Stepwise substitutions in an antibody Fv against 6-O-methylguanine-DNA methyltransferase

The target is 6-O-methylguanine-DNA methyltransferase from Debaryomycetaceae, possibly a single domain of it.

Target sequence: MRLTDESKAFHFGVYSIVFQIPYGKVTSYGHIAYLLNKPQNSRQVGSSLKHCSFIISQLNENLDPSNSDWLNVNELPWWRVVSSSGKISPREANGQYIQRDKLLQENVAVSEGHMVDMDEYGWFPEDINY

Starting Fv, with heavy (HC) and light (LC) chains each numbered sequentially: VH: QVQLKQSDAELVKPGASVKISCKASGYNFTMYLLHWVKQKPEQGLDWIGYIIPNSRKAKYNEKFKDKVTLTADKSSSTASMHLNSLTSEDSAVYFCKRDEKGISYWGQGTTLTVSS VL: DILMTQSHKFMSTSVGDRVSITCKASQDVENALAWYQQKPGRSPKVLIYSMSTRHTGVPDRFTGSGSGTDFTLTISNVQSEDLTDYFCQQLFILEDTFGVGTKLELK

The predicted pose of the binder on its target:
């Protein structure tokens, strides 16, 4: 199925913001939605990240890597996105431990309850260029 | 096998400082936090803090912030807890522990006795 | 901070009885709850983790149950070696907190 132009713009915005999350910091699905001026769409941000390989392949159609709009899915720091409470999303096949390991490699501590301290590690800019 | 081996019991005088060590083996030392816990008889367990071994960044329970400094040495897989200005209230058993998938692995404990 | 409350510091029982030790969290900790046994002079030994999962080698007479804020360790058919201290721990957030413990004593 092909994505609409509106859907493509939303997803590109999500990934552009995620690429800007600093190393060793996290943000929330809801804050990404806020930065996109779509504050009701935090679940769609989550879906965008869940399906990022497929969606990025469609965004990259007819682009070569030298194009400024080309996105490298292998460099997308998806692990830097958690819930507003700091909860790592439940994932099939132990995906929570994969995200925990990636976060700890960036010196972000994760509890056994899969929680990140958003006061210490949170990144919440009021606006952003994307 | 995961093991946390702590340094031997200490007998020290009030006002002194002490270092309690915790040597890890059987796992990747940098991929887990290391927590420290104080246990006094009849008073239960108090969480002191944790250290991230790779960055040496530590977080402290406010109760212990001025008493304790946590360090880690990646090359020896050893975490250490430094206690300063010792008083009789610091007499306790101190544990290091590491959590994995909901399970805590505890060191054997180090008894600190502060006696004049 | 998440407070962990064990309402009974001491409980009396007889060999062969069934006892239930309770632990209450001041907020929802989901299933990030462990139960420990500690004998004098020893480090804590995990009995139950993730609220209800028995650790390897722990006898079937130990069971964990509960939800969110209210947790129970049940010991069926109490043995003499069970007459020691038990405490809970939440692992939901990084700031560990523990119940003060319940000492199980012979009647």
């Amino acid at each position: 199925m092909r994505l609409t132009d509106e859907s493509k713009a939303f997803h590109f915005g999500v990934y552009s913001i995620v690429f800007q999350i600093p190393y060793g910091k996290v943000t929330s699905y809801g804050h990404i939605a806020y930065l996109l001026n779509k504050p009701q769409n935090s679940r769609q941000v989550g879906s965008s990240l869940k399906h990022c390989s497929f969606i990025i392949s469609q965004l990259n159609e007819n682009l070569d890597p030298s194009n400024s709009d080309w996105l490298n899915v292998n460099e997308l720091p998806w692990w830097r996105v958690v819930s507003s409470s700091g909860k790592i999303s439940p994932r099939e096949a132990n995906g929570q431990y994969i995200q925990r390991d990636k976060l700890l490699q960036e010196n972000v501590a994760v509890s056994e309850g899969h929680m990140v301290d958003m006061d210490e590690y949170g990144w919440f800019p009021e606006d952003i260029n994307y | 096998q995961v093991q946390l081996k702590q340094s031997d019991a200490e007998l020290v005088k009030p006002g002194a400082s002490v270092k309690i060590s915790c040597k890890a083996s059987g796992y990747n030392f940098t991929m887990y936090l290391l927590h420290w816990v104080k246990q006094k008889p009849e008073q239960g367990l108090d969480w002191i803090g944790y250290i991230i071994p790779n960055s040496r960044k530590a977080k402290y329970n406010e109760k212990f912030k001025d008493k304790v400094t946590l360090t880690a040495d990646k090359s020896s897989s050893t975490a250490s807890m430094h206690l300063n200005s010792l008083t009789s209230e610091d007499s306790a058993v101190y544990f290091c522990k590491r959590d994995e998938k909901g399970i805590s692995y505890w060191g054997q404990g180090t008894t600190l006795t502060v006696s004049s | 901070d998440i407070l962990m409350t064990q309402s009974h510091k001491f409980m009396s029982t007889s060999v062969g009885d069934r006892v239930s030790i309770t632990c209450k969290a001041s907020q929802d900790v989901e299933n990030a709850l462990a139960w420990y046994q500690q004998k004098p002079g020893r480090s804590p030994k995990v009995l139950i983790y993730s609220m209800s999962t028995r650790h390897t080698g722990v006898p079937d007479r130990f069971t964990g149950s509960g939800s969110g804020t209210d947790f129970t360790l049940t010991i069926s058919n109490v043995q003499s070696e069970d007459l020691t201290d038990y405490f809970c721990q939440q692992l939901f957030i990084l700031e560990d907190t523990f119940g003060v413990g319940t000492k199980l004593e012979l009647k």

Nothing here is measured at the bench: all structures and effects on binding are model predictions.

Step 1 combines HC Y32F with HC G102A. HC Y32, in CDR-H1, grazes target R100 and L104, and HC G102, in CDR-H3, hydrogen-bonds to target E112 through its backbone. Under these substitutions, predicted affinity goes down. Both new residues keep those contacts, but HC M31 loses its backbone hydrogen bond to target R100. Restricting the flexible glycine may be costly, although this step cannot separate the two changes. Neither is kept.

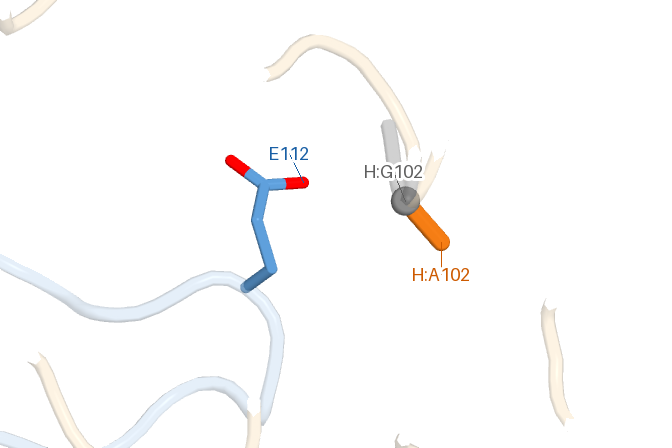
HC G102A beside target E112, with the old side chain in gray, the new in orange and target residues in blue. The close-ups each come from a single predicted structure, whose polar contacts are dashed; some don't hold up in repeat predictions, and the text doesn't count them.

Step 2 introduces HC K101R and LC A32V. HC K101, in CDR-H3, lies against target Y97 and bonds to E112 through its backbone, while LC A32, in CDR-L1, hardly reaches target G113. The pair appears to improve predicted binding. The arginine retains both contacts and adds a hydrogen bond to target N94. The valine rests on target E112 and G113, and LC F92 gains packing and a backbone hydrogen bond with G113. Longer polar reach and a snugger fit could each contribute, and both substitutions enter the working design.

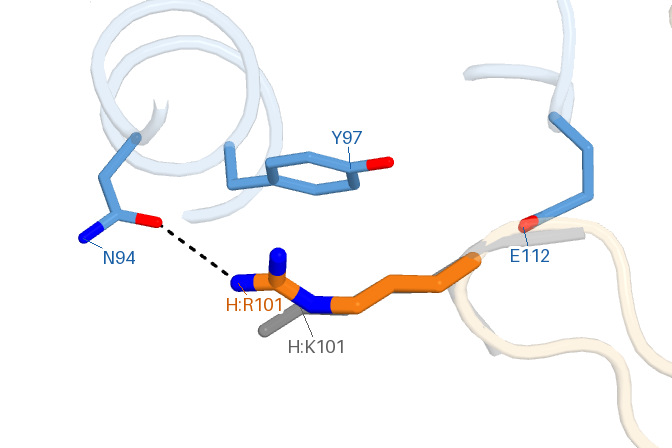
HC K101R with target N94, Y97 and E112.

Step 3 tests HC L33G with HC S55D. HC L33, in CDR-H1, contacts target A109, and HC S55, in CDR-H2, contacts target N107. Here the substitutions sharply lower computed binding. The aspartate still meets N107, but the glycine has no stable contact and the Fv shifts on the target. HC M31 and Y32 lose interactions with target R100, and HC I52 leaves N107. Removing the leucine may leave a cavity, and the added charge may suit this acidic surface poorly. Both are discarded.

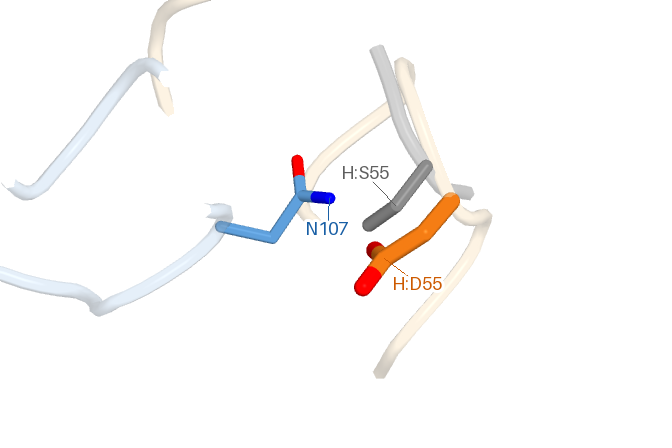
HC S55D beside target N107.

Step 4 pairs HC R101S with LC L91H. HC R101 engages target N94, Y97 and E112. LC L91, in CDR-L3, leans on target E112 and forms backbone-to-backbone hydrogen bonds with E112 and G113. This variant is expected to lose much affinity. The serine keeps only the backbone bond to E112, and the histidine gives up its own bond to that residue while retaining the other contacts. CDR-H1 also loses packing against target R100 and Q105. With both chains losing contacts, either substitution could be responsible, and neither is retained.

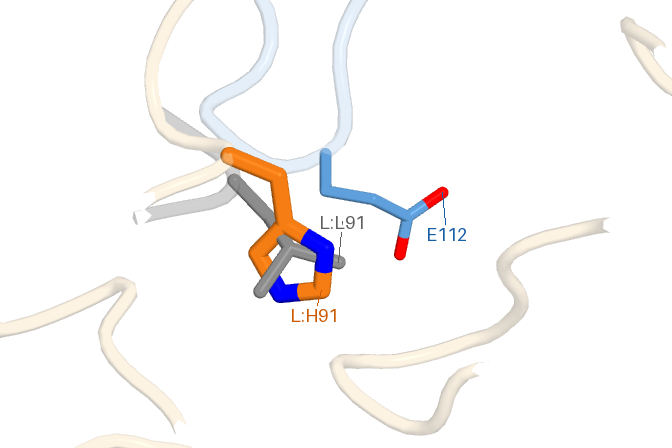
LC L91H beside target E112.

Step 5 makes HC Y32F alone. In the working design, this tyrosine rests against target R100. The variant probably binds about equally well, according to the model. Phenylalanine makes the same contact, suggesting that the ring matters more than the hydroxyl. This points toward HC G102A as the liability in step 1, although the background has since changed. The tyrosine stays.

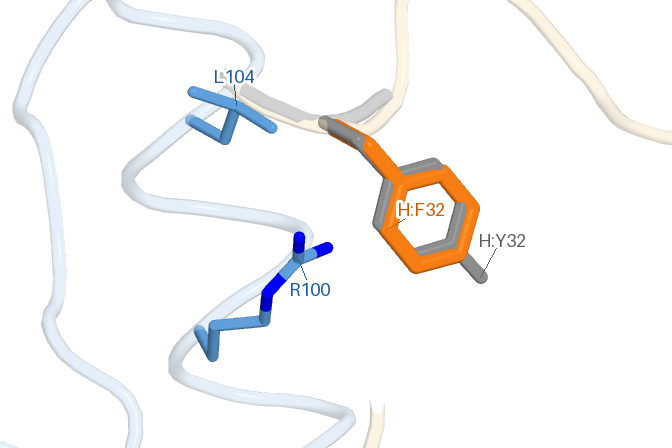
HC Y32F with target R100 and L104.

Step 6 is HC R101Y, replacing the arginine that contacts target N94, Y97 and E112. Under this substitution, modelled affinity goes down. Tyrosine preserves the packing on Y97 and the backbone bond to E112, but the hydrogen bond to N94 disappears, as does the contact between HC M31 and target Q105. A ring seems to supply the bulk of arginine without reproducing its charged, hydrogen-bonding tip. Arginine is retained.

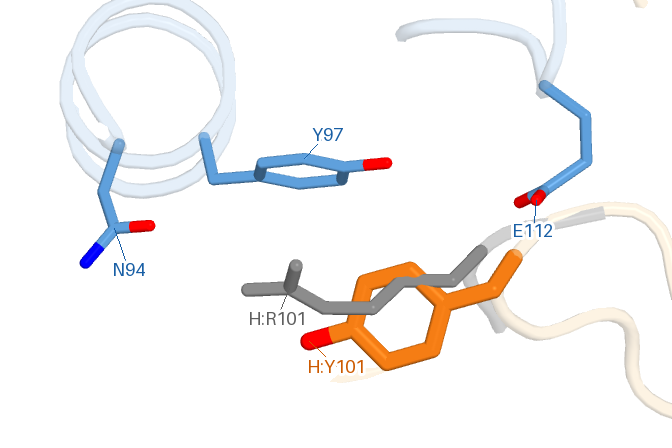
HC R101Y with target N94, Y97 and E112.

Step 7, HC R101T, removes the same arginine from its place against target N94, Y97 and E112. The substitution appears to impair predicted binding severely. Only the backbone bond to E112 survives, and CDR-H1 loses packing against target R100 and Q105. Threonine is evidently too short to reach Y97, which may explain why it fares worse than tyrosine, and suggests that the serine in step 4 was costly too. It is not adopted.

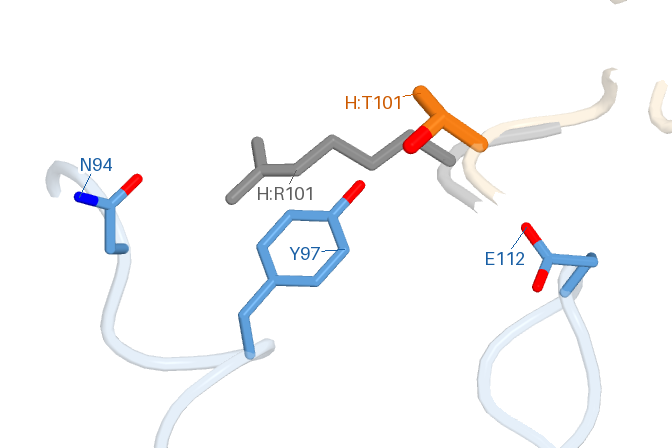
HC R101T with target N94, Y97 and E112.

Step 8 makes HC D99L in CDR-H3, where the aspartate sits against target E112. Here the substitution lowers predicted binding. Leucine still touches E112, but HC M31 and Y32 lose their interactions with target R100. Although it removes an acid from beside another acid, a bulkier, nonpolar side chain may fit this polar site poorly and disturb the neighboring loop. The working design is unchanged.

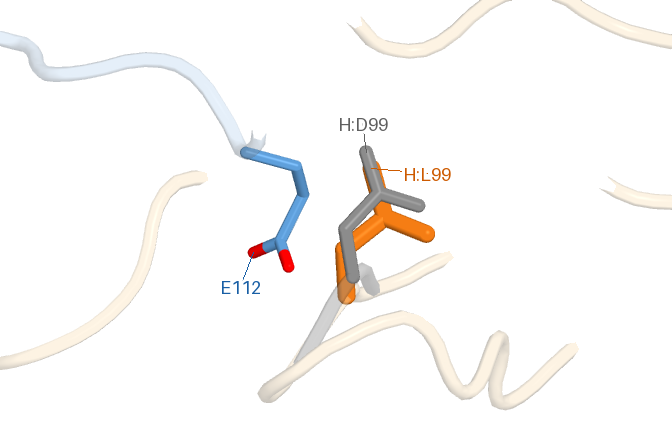
HC D99L beside target E112.

Step 9 combines HC S55A and HC D99N, at positions that touch target N107 and E112, respectively. The variant is predicted to gain affinity. Both contacts persist and no new ones appear. Asparagine plausibly relieves repulsion from E112 while keeping the size and polarity that leucine lacks, and alanine shows that the N107 contact needs no hydroxyl. Their separate contributions are unknown, and both are carried forward.

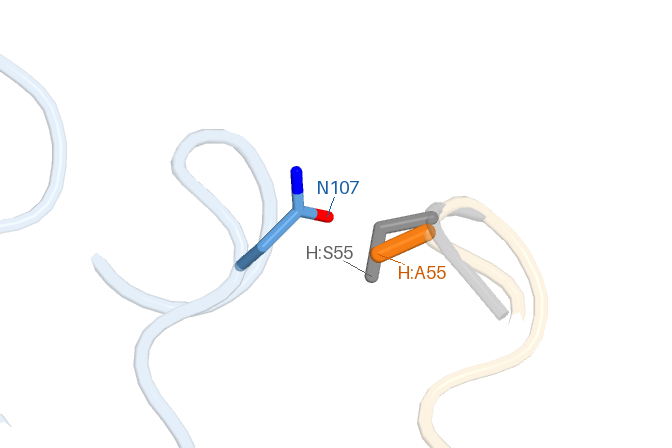
HC S55A beside target N107.

Step 10 is LC L91E. The leucine lies against target E112, and its backbone pairs with E112 and G113. In the model, this variant probably binds worse. The backbone bonds and packing remain, but the new carboxylate sits close to that of E112, making charge repulsion a likely cause. HC M31 and Y32 also lose their hold on target R100. Leucine stays.

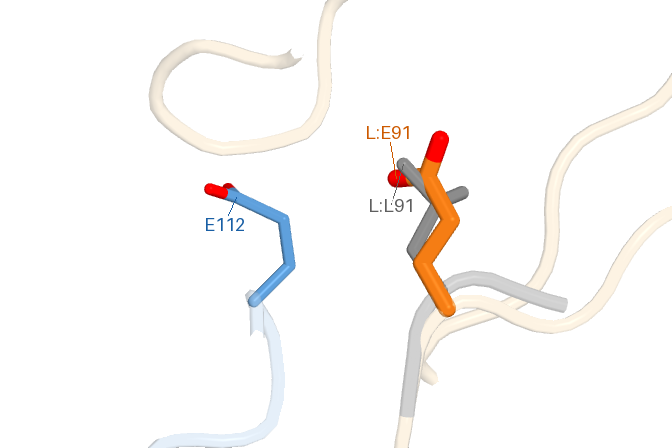
LC L91E beside target E112.

Step 11 alters adjacent CDR-H3 residues with HC E100D and HC R101V. The glutamate only brushes target E112, whereas the arginine contacts target N94, Y97 and E112. Under these substitutions, computed affinity falls steeply. The aspartate gains a salt bridge to target R100 but also lies near the like charge of E112, and CDR-H1 loses interactions with R100. Valine keeps only the backbone bond to E112, as threonine did. The new salt bridge apparently cannot offset these losses, and both changes are dropped.

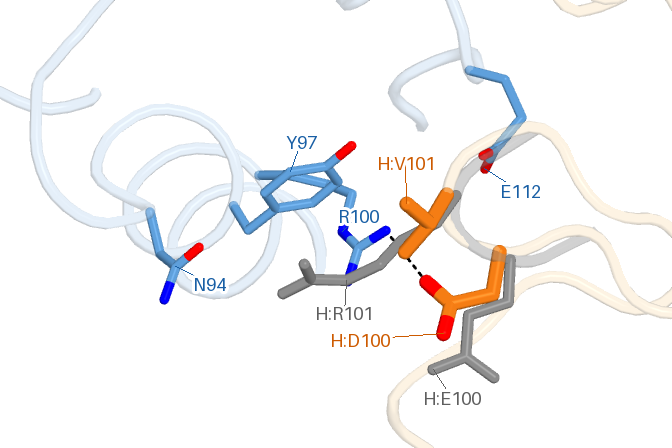
HC R101V and HC E100D with target N94, Y97, R100 and E112.

Step 12 tests HC K57R with HC R101F. HC K57, in CDR-H2, forms a salt bridge with target E120, and HC R101 again starts against target N94, Y97 and E112. The pair appears to impair modelled binding greatly. The new arginine loses the salt bridge and merely skims target N107, so conserving a charge does not guarantee its pairing. Phenylalanine, like tyrosine, holds Y97 and E112 but not N94. The two polar losses may add up, and neither substitution is kept.

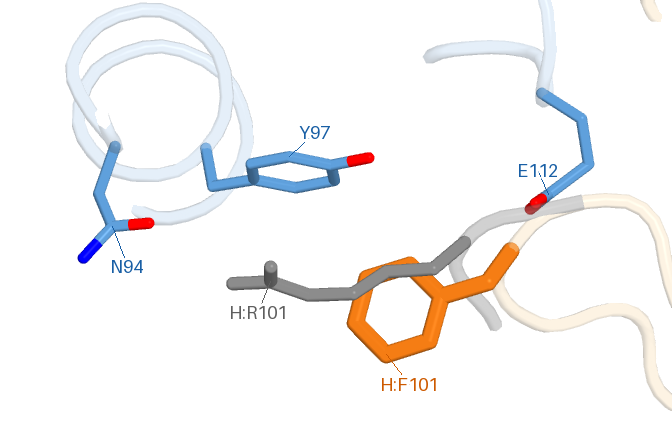
HC R101F with target N94, Y97 and E112.

Step 13 is LC F92Y in CDR-L3. The phenylalanine covers target G113 and M115, and its backbone hydrogen-bonds to target S111 and G113. Here the substitution keeps predicted binding about steady. Tyrosine reproduces every contact, and its hydroxyl finds no new partner, so the ring and backbone seem to do the work. The working design keeps phenylalanine.

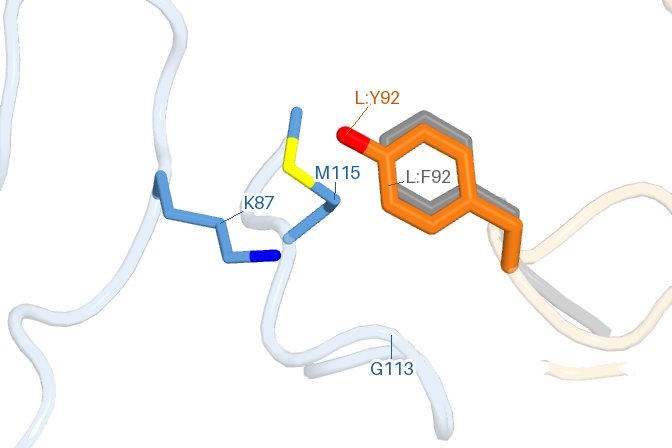
LC F92Y with target K87, G113 and M115.

Step 14 makes LC D96E at a CDR-L3 position with no persistent target contact. The variant is expected to gain affinity. Glutamate makes no lasting contact either, and the only addition is elsewhere, between HC I52 and target A109. An indirect effect on how the loops sit is possible, but the contacts do not really explain the result. LC E96 joins the working design.

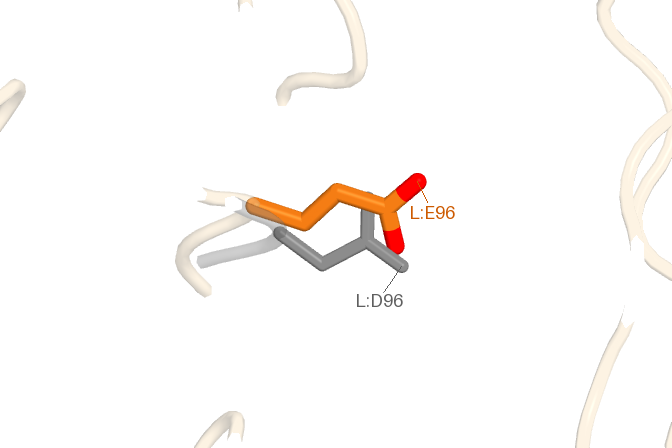
LC D96E, with no target residue near enough to be drawn.

Step 15 is LC E30Y in CDR-L1, where the glutamate forms a salt bridge with target K87. The variant probably binds worse, by the model's estimate. Tyrosine scarcely touches the lysine, and HC I52 loses its contact with target A109. A neutral ring seems a poor replacement for an opposite charge here, and glutamate is retained.

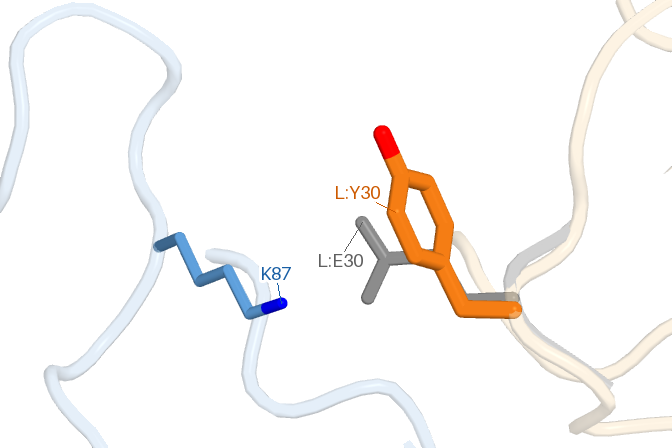
LC E30Y beside target K87.

Step 16 makes LC L94T in CDR-L3, replacing a leucine that spans target A109, V110 and S111. Under this substitution, predicted affinity holds roughly steady. Threonine touches only S111, so the other two contacts may contribute little, or their loss may be offset in a way the contacts do not show. With no clear gain, leucine stays.

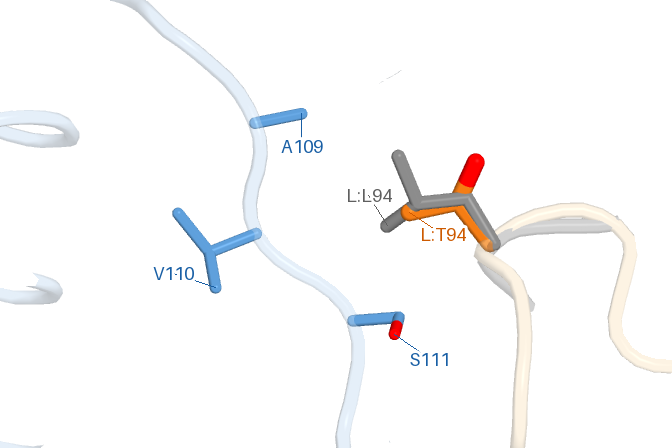
LC L94T with target A109, V110 and S111.

Step 17 combines HC N99L and LC I93L. The asparagine lies against target E112, and the isoleucine, in CDR-L3, makes marginal contact with target S111. The pair appears to impair predicted binding. LC L93 now meets target M115 and HC L99 still touches E112, but HC M31 loses its backbone bond to target R100. The resemblance to step 8 implicates the HC leucine, although LC I93L is not tested alone. Both are discarded.

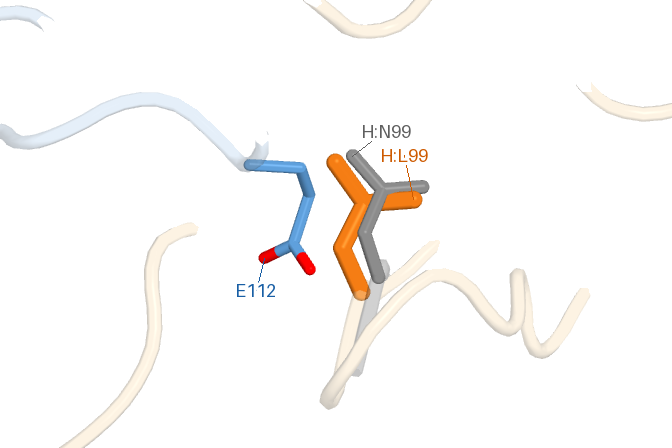
HC N99L beside target E112.

The best design overall is the one reached at step 14, carrying HC S55A, D99N and K101R together with LC A32V and D96E. It is predicted to bind far better than the starting Fv, and its interface is modelled with confidence.

Final sequence: VH: QVQLKQSDAELVKPGASVKISCKASGYNFTMYLLHWVKQKPEQGLDWIGYIIPNARKAKYNEKFKDKVTLTADKSSSTASMHLNSLTSEDSAVYFCKRNERGISYWGQGTTLTVSS VL: DILMTQSHKFMSTSVGDRVSITCKASQDVENVLAWYQQKPGRSPKVLIYSMSTRHTGVPDRFTGSGSGTDFTLTISNVQSEDLTDYFCQQLFILEETFGVGTKLELK

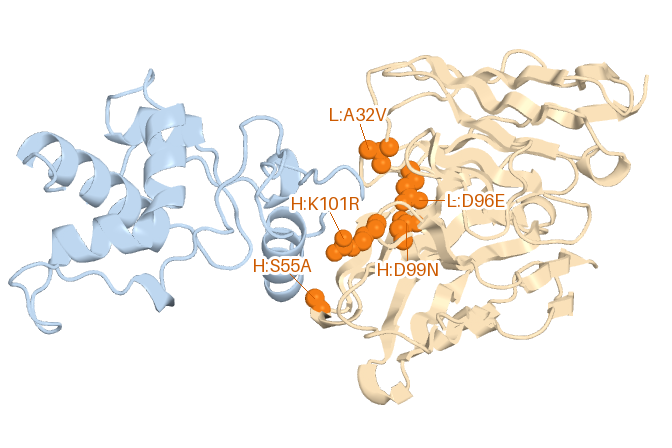
The final complex, with the target in pale blue, the Fv in pale orange and side chains that differ from the start as orange spheres.

The predictions favor a binder that grips the target loop from A109 to M115, using the backbones of HC 101, HC 102, LC 91 and LC 92 for hydrogen bonds. Around target E112 and G113, they favor a small, neutral, polar residue at HC 99, glycine at HC 102, leucine at LC 91, valine at LC 32 and either phenylalanine or tyrosine at LC 92. HC 101 does best with a long, basic side chain against target Y97. Arginine is preferred, although its bond to N94 is absent from the final model and may not be the whole reason.

Around this core, the predictions favor glutamate at LC 30 for target K87 and lysine at HC 57 for target E120, which HC K59 also pairs with in the final model. HC L33, Y50, I52 and A55 cover target N107 and A109, and HC M31 holds the helix bearing R100, D101 and Q105. LC 94 tolerates threonine, and glutamate is favored at LC 96 for unclear reasons. The changes to avoid are short side chains at HC 101 (and, less severely, a tyrosine), leucine at HC 99, added negative charge beside target E112 and broken salt bridges, along with, more tentatively, a cavity at HC 33 or an acid at HC 55.